The target was a YtzH-like protein from Gracilibacillus, possibly a single domain of it. The site was a mostly helical surface mixing leucines with polar and charged residues. The binder was an antibody Fv, with heavy (HC) and light (LC) chains each numbered sequentially. All structures and changes in binding were computed; nothing was measured.

Target: MVLNVQNQLDLLYDLLSLHAEECCGSHSECEQIKRLIHSIQQKPDMEGSQLVSHLDQIYQYGETGGLATNIDQHIQNHQGDIQQWLHVIKDSNH

Starting design: VH: EVQLVQSGAEVKKPGSSVKVSCKASGYTISSRPLSWVRQAPGQGLEWMGVIDLKRDKINYAQKFQGRVTITADESTSTAYMELSSLRSEDTAVYYCARGGPYLSLYFDYWGQGTLVTVSS VL: NFMLTQPHSVSESPGKTVTISCTRSSGSITSMYVQWYQQRPGSAPTTVIYEDNKRASGVPDRFSGSIDSSSNSASLTISGLKTEDEADYYCQSGDFDAFAYVFGGGTKLTVL

Modelled complex:
């Protein structure tokens, strides 16, 4: 299945991969994730994707991270979730 | 230190092609998107296209689709932009520019520019 | 698939403050970060502001960037104008859907 939002999913994967590999990041990266998810959620062609059930969680991750006092702790606390999201995004891009 | 060093100025006739090079140093050329941007005399900046080797993706601005080809050679750390079917309005300075640390879609380093003059 | 509109030129006296606008034609200005580049005659552009309001290394703090959602615009503000600030200024944003870069038309700043 080919998703119409391919470029946005590629960017989302890249951002989450940076957080997974570095265990640190910036409020700007989290804000970018939030903005990107908002845009993806406006696309009707995501229907039926396994990723759809995770979009609210990823949005909340970005939003909470953008406001976090300790951004690195926020990222570290979500490593398990990030790995799951990366897997789902990769499967959705096939 | 990151540097983008471009090939020298060229004078071309209408209908011919030009290939401009951009040698990257101080980073792995495949680790960041690299764009080509041009500027006609007295005019603004105009994005032409991008190559993202990490994502195996190339995209061209609609205006140049079919005339521009962007490539990169990782072994020589060099990117290329080839523009075909040249016209006088293609006279411009051509820049290569590196994208940011992730797909934030901004440029952090610019080449020095290559003047391409198209005249009969 | 949007345009960024800037005034063609602005001018102001040394020591004063100038603001250069950048208005997005469709979609929200907040959907993507906005950058600002400075270009002096005969030179390549250099980054002044990235990610809406962050100054690039070496850029004086009299340069600032801001976003106004209500007018769907970004602004570059230069306070304490100096003659060396005379240049062309370009805003730029990205398009996630198209994986493309969009420049504004540029603004010529004259310091009188």
């Amino acid at each position: 299945m080919v998703l119409n939002v391919q470029n946005q999913l590629d960017l989302l994967y890249d951002l989450l991969s940076l957080h997974a590999e570095e265990c640190c990041g910036s409020h700007s990266e989290c804000e970018q994730i939030k903005r990107l998810i908002h845009s993806i959620q406006q696309k009707p062609d995501m229907e039926g994707s396994q990723l759809v059930s995770h979009l609210d969680q990823i949005y909340q991750y970005g939003e909470t991270g953008g406001l976090a006092t300790n951004i690195d702790q926020h990222i570290q606390n979500h490593q398990g979730d990030i790995q799951q999201w990366l897997h789902v995004i990769k499967d959705s891009n096939h | 230190e990151v540097q983008l060093v471009q090939s020298g100025a060229e004078v071309k006739k209408p209908g011919s092609s030009v290939k401009v090079s951009c040698k990257a140093s101080g980073y792995t050329i495949s680790s960041r998107p690299l764009s080509w941007v041009r500027q006609a005399p007295g005019q603004g900046l105009e994005w032409m296209g991008v190559i993202d080797l990490k994502r195996d993706k190339i995209n061209y601005a609609q205006k140049f689709q079919g005339r521009v080809t962007i490539t990169a050679d990782e072994s020589t750390s060099t990117a290329y932009m080839e523009l075909s079917s040249l016209r006088s309005e293609d006279t411009a300075v051509y820049y290569c520019a590196r994208g940011g640390p992730y797909l934030s879609l901004y440029f952090d380093y610019w080449g020095q520019g290559t003047l391409v003059t198209v005249s009969s | 698939n949007f345009m960024l509109t800037q005034p063609h030129s602005v001018s102001e006296s040394p020591g004063k403050t100038v603001t250069i606008s950048c208005t997005r034609s469709s979609g929200s200005i907040t959907s993507m970060y906005v950058q600002w580049y400075q270009q002096r005659p005969g030179s390549a552009p250099t980054t002044v502001i990235y990610e809406d309001n962050k100054r690039a290394s070496g850029v004086p703090d009299r340069f600032s960037g801001s976003i106004d959602s209500s007018s769907n615009s970004a602004s570059l503000t230069i306070s304490g104008l100096k003659t060396e600030d005379e240049a062309d200024y370009y805003c730029q944003s990205g398009d996630f859907d198209a994986f493309a870069y969009v420049f504004g038309g540029g603004t010529k700043l004259t310091v009188l």

The first variant was LC Y33F, in CDR-L1. The tyrosine lay against target S28, Q32 and R35 and hydrogen-bonded to the S28 backbone. My guess from the prediction was that Y33F strengthened binding, and it became the running best. The phenylalanine kept those neighbours and added target E31, suggesting that the ring mattered more than the hydroxyl.

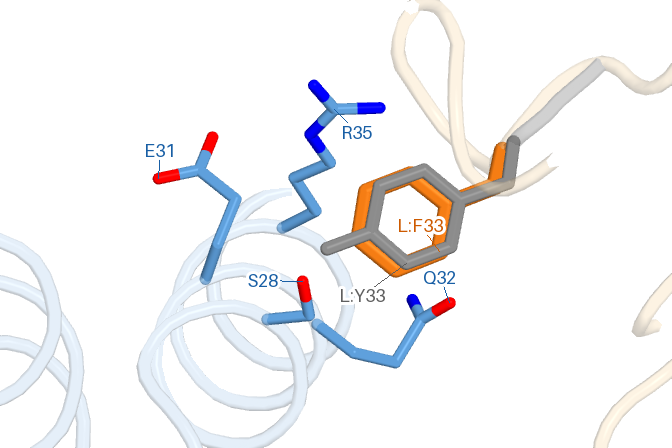
LC Y33F with target S28, E31, Q32 and R35 (old side chain gray, new orange, target blue). Each close-up shows one of several predicted models, with close polar atoms joined by dashes; the text goes by what most predictions agree on, which may be fewer bonds.

LC F99R replaced a CDR-L3 ring resting on target N7. I flagged F99R as probably far looser than the running best. No reliable pose emerged; perhaps the loop, as it then stood, could not accommodate arginine.

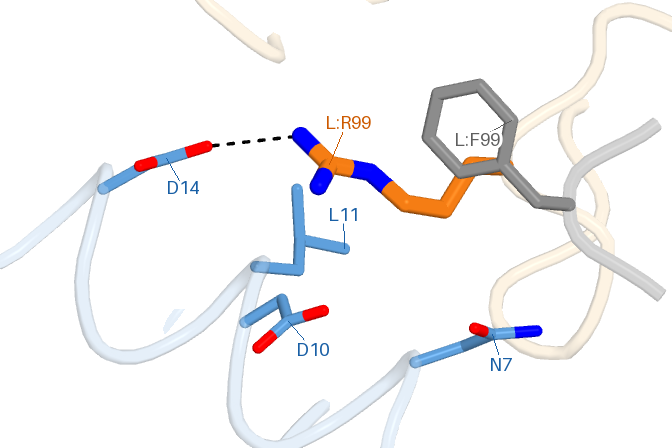
LC F99R with target N7, D10, L11 and D14.

HC L103N changed a CDR-H3 leucine that grazed target L11 and D14. For predicted binding, L103N was very harmful. The complex became uncertain, and such light contacts did not explain so large a loss.

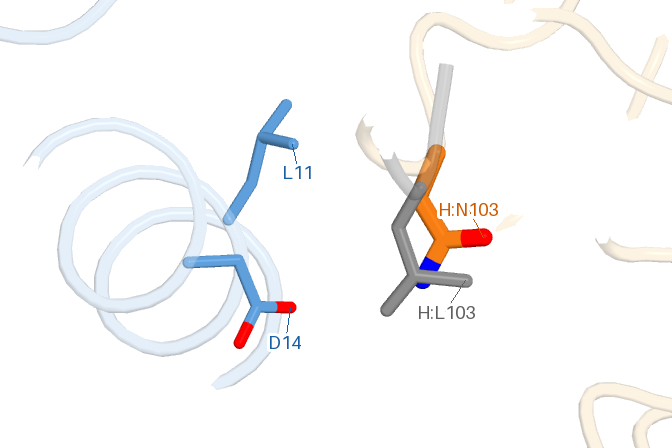
HC L103N with target L11 and D14.

LC D97L replaced a CDR-L3 aspartate that had a salt bridge to target K43 and a backbone hydrogen bond to target N7. With D97L made, the binder was expected to bind much worse. Its placement was unresolved, but leucine's inability to pair with lysine was a likely cause.

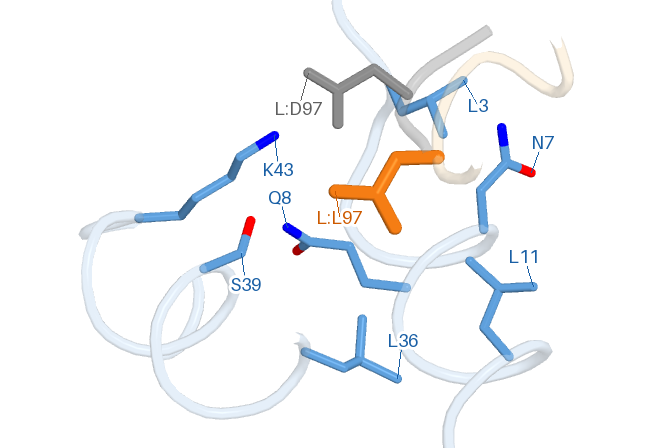
LC D97L with target N7, Q8 and K43.

LC K54N shortened a CDR-L2 side chain hydrogen-bonded to target S28. Against the target, K54N made for a worse predicted binder. There was no dependable structure, though asparagine may have been too short to reach the serine.

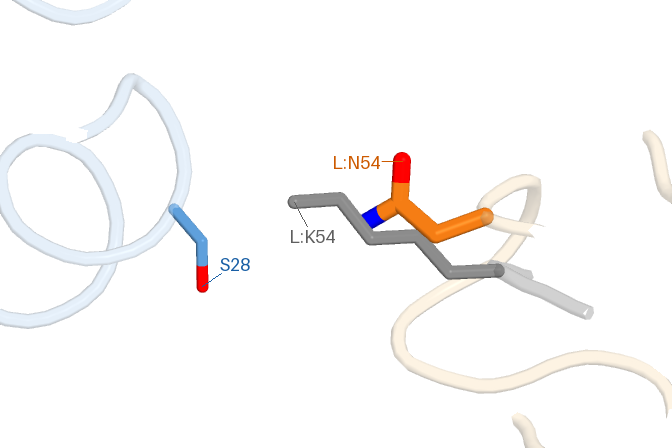
LC K54N with target S28.

LC E51V changed the other CDR-L2 residue hydrogen-bonded to target S28. My guess from the modelling was that E51V greatly weakened binding. The pose was unclear, but valine has no polar group to offer the serine, which may have contributed.

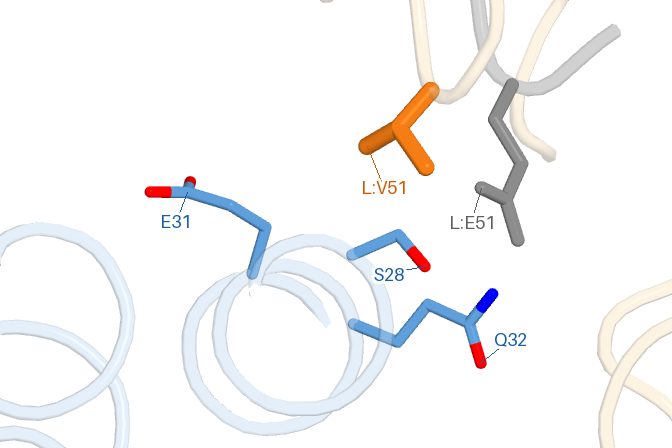
LC E51V with target S28, E31 and Q32.

LC T30Q altered a CDR-L1 residue that had a backbone hydrogen bond to target R35. I flagged T30Q as probably indistinguishable from the running best, and it was not kept. The bond persisted, apparently indifferent to the side chain.

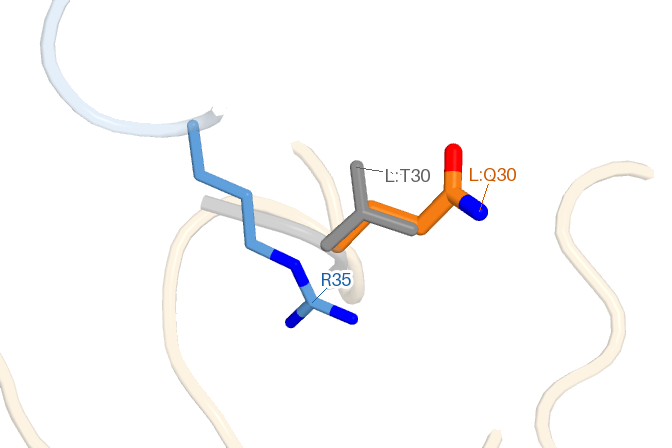
LC T30Q with target R35.

LC E51Q returned to the glutamate bonded to target S28. For computed binding, E51Q was very harmful. No trustworthy pose resulted. Glutamine is similar in size and can still hydrogen-bond, so this result, together with the valine's, pointed to a need for the carboxylate itself.

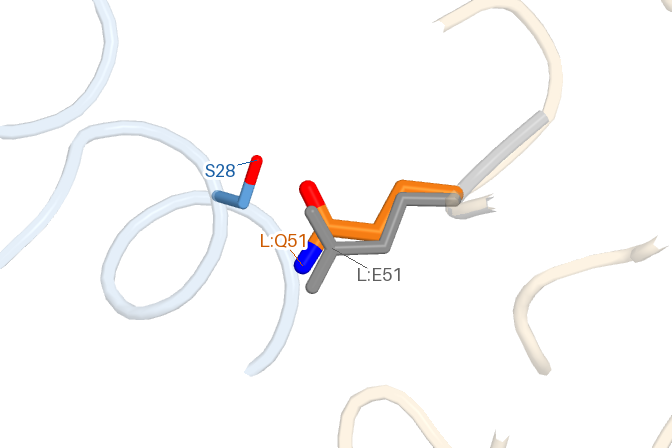
LC E51Q, laid onto the earlier design's pose, with target S28.

LC D52V replaced the CDR-L2 aspartate salt-bridged to target R35. With D52V made, the binder was predicted to bind far worse. The geometry was uncertain; leaving the arginine without its acidic partner was the simplest explanation.

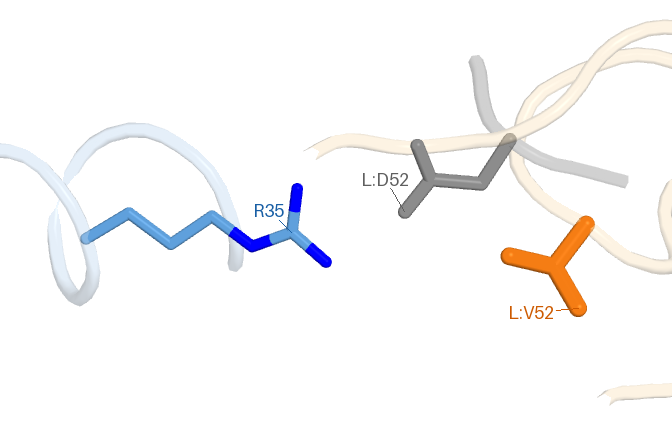
LC D52V with target R35.

HC P33R/L103F came together with LC F33Y. HC P33 had no consistent target contact, HC L103 brushed target L11 and D14, and LC F33 lay against target S28, E31, Q32 and R35. The combination made for a much worse modelled binder. It gave no interpretable pose. Restoring the tyrosine undid an earlier gain, but the loss could not be assigned to any one change.

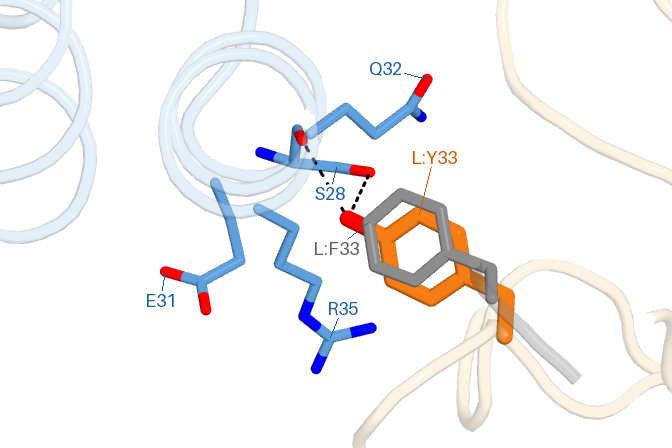
LC F33Y with target S28, E31, Q32 and R35.

LC G94L/F96D/F99R changed three CDR-L3 positions. G94 had no regular contact, F96 sat against target Q8 and L11, and F99 against target N7. My guess from the prediction was that the trio strengthened binding, and all three were carried forward. LC L94 just reached target L11. LC D96 hydrogen-bonded to target Q8 and touched L36, while LC R99 lay along target N7 and L11 and formed a salt bridge with D14. Since F99R alone had fared so badly, the arginine apparently depended on one or both neighbouring changes, which may have reshaped the loop or balanced its charge.

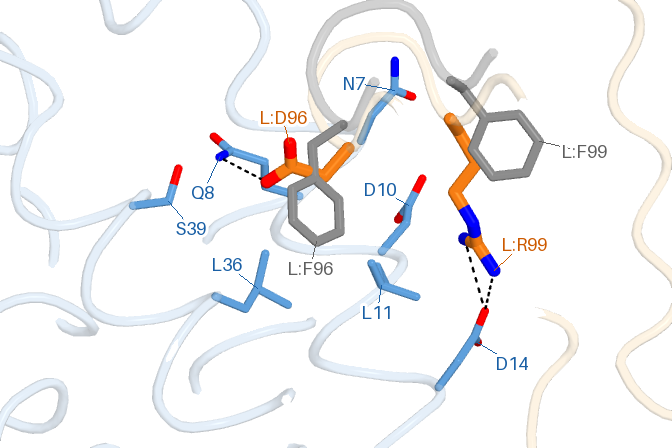
LC F96D/F99R with target N7, Q8, L11, D14 and L36.

LC S31Y enlarged a CDR-L1 serine that only skimmed target R35. I flagged S31Y as probably tighter than the running best, and it was kept. The tyrosine lay against target H38, S39 and Q42, with a backbone hydrogen bond to Q32, and LC D96 gained a hydrogen bond to target S39. The ring likely covered helix surface beyond the serine's reach.

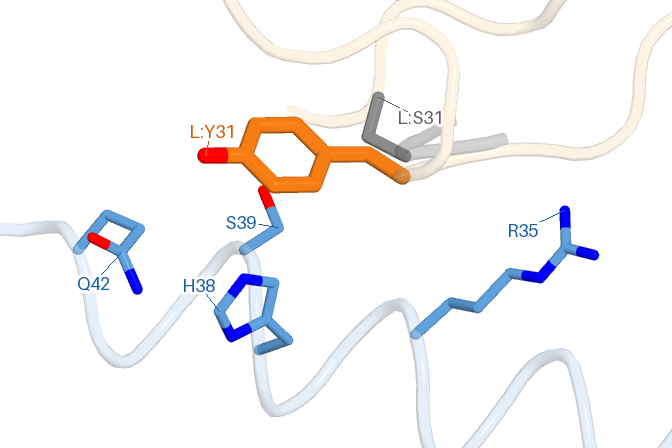
LC S31Y with target R35, H38, S39 and Q42.

LC R99Y replaced the arginine, which by then paired with both target D10 and D14 while touching N7 and L11. For predicted binding, R99Y was harmful. The tyrosine contacted target N7, D10 and L11 and hydrogen-bonded to D14, which apparently did not make up for the lost salt bridges.

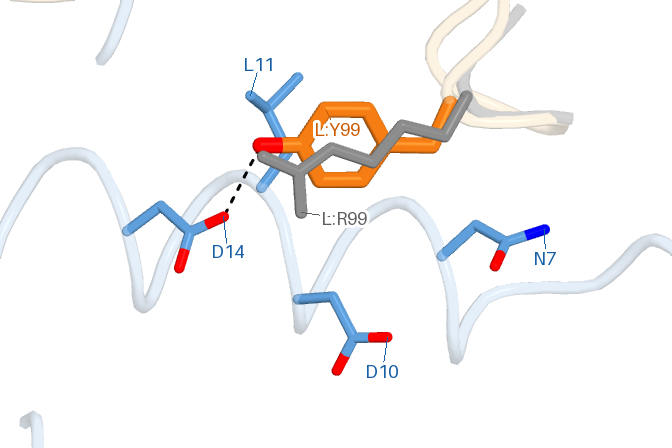
LC R99Y with target N7, D10, L11 and D14.

HC K57D reversed the charge of a CDR-H2 lysine that also paired with target D10 and D14. With K57D made, the binder was expected to bind much worse. The model settled on no clear arrangement, plausibly because the new carboxylate repelled the target's aspartates.

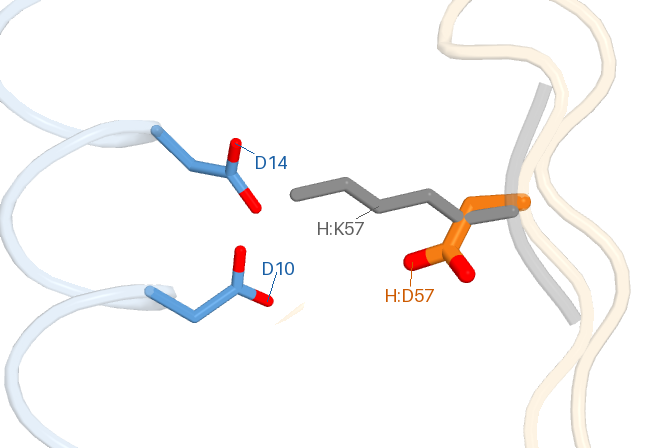
HC K57D, laid onto the earlier design's pose, with target D10 and D14.

HC K57R changed the same lysine, still paired with target D10 and D14. Against the target, K57R made for an essentially unchanged binder in the prediction, so lysine stayed. Arginine kept the salt bridges and added packing on both aspartates, suggesting that positive charge mattered more than which residue supplied it.

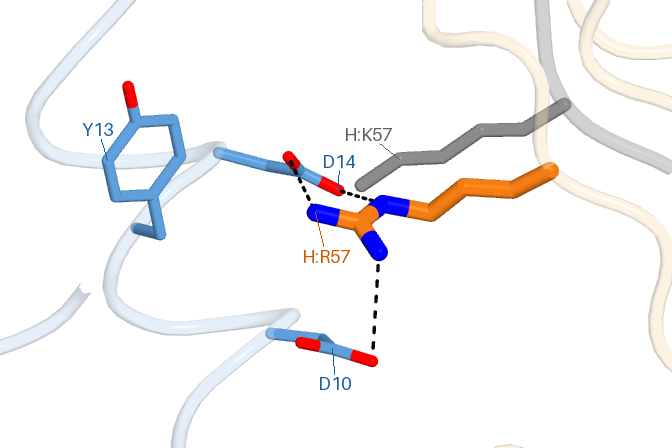
HC K57R with target D10, Y13 and D14.

HC Y102R replaced a CDR-H3 tyrosine that by then leaned only on target E29. My guess from the modelling was that Y102R strengthened binding, and it joined the running best. The arginine lay against target L18 and E29, formed a salt bridge with E29 and hydrogen-bonded to the C24 backbone. Its long stem seemed to supply packing while its charged tip complemented the glutamate.

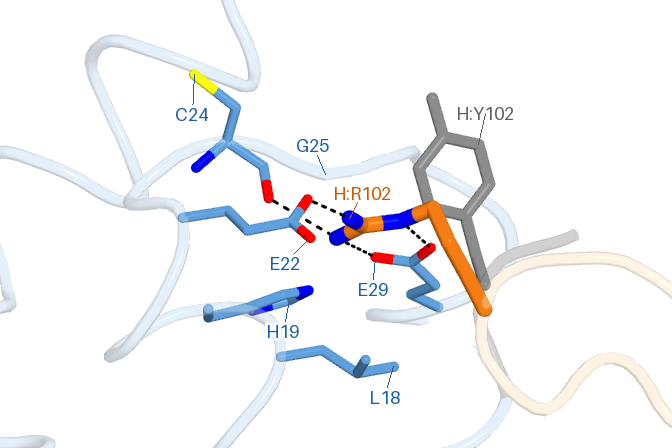
HC Y102R with target L18, C24 and E29.

HC R102W exchanged that arginine, with its contacts to target L18, C24 and E29, for a large aromatic. I flagged R102W as probably looser than the running best. Tryptophan still touched target L18 and E29 but lost the salt bridge and hydrogen bond, suggesting that bulk could not substitute for them.

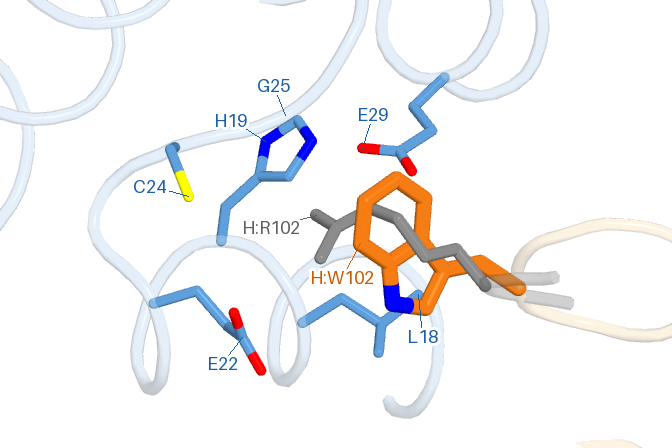
HC R102W with target L18, C24 and E29.

The best design overall carried HC Y102R and LC S31Y/Y33F/G94L/F96D/F99R. It was predicted to bind far better than the start, with a confidently modelled interface.

Final design: VH: EVQLVQSGAEVKKPGSSVKVSCKASGYTISSRPLSWVRQAPGQGLEWMGVIDLKRDKINYAQKFQGRVTITADESTSTAYMELSSLRSEDTAVYYCARGGPRLSLYFDYWGQGTLVTVSS VL: NFMLTQPHSVSESPGKTVTISCTRSSGSITYMFVQWYQQRPGSAPTTVIYEDNKRASGVPDRFSGSIDSSSNSASLTISGLKTEDEADYYCQSLDDDARAYVFGGGTKLTVL

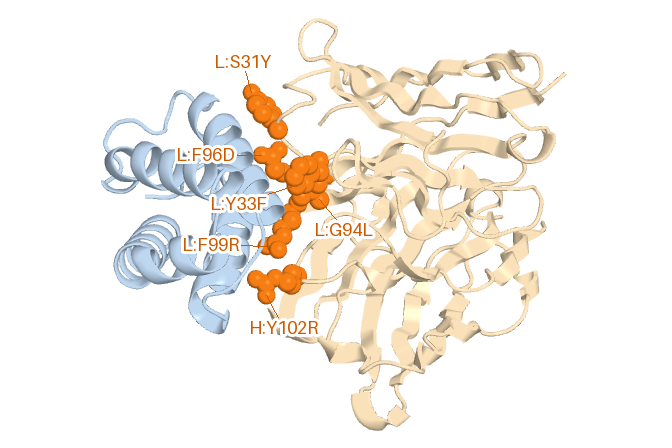
The final complex, with the target pale blue, the binder pale orange and side chains differing from the start as orange spheres.

The predictions favored charges matched to the target: positive side chains at HC 57 and LC 99 for target D10 and D14, arginine at HC 102 for target E29, and aspartates at LC 52 and LC 97 for target R35 and K43, respectively. LC R99 was favored only in the company of LC L94 and D96. They also favored LC E51 and K54 beside target S28, leucine at HC 103 near target L15 and L18, and the rings of LC F33 and Y31 along the target helix from S28 to Q42. LC 30 accepted threonine or glutamine. The changes to avoid were neutralizing or reversing the interface charges, even as gently as LC E51Q, trading the paired arginines for aromatics, and putting asparagine at HC 103.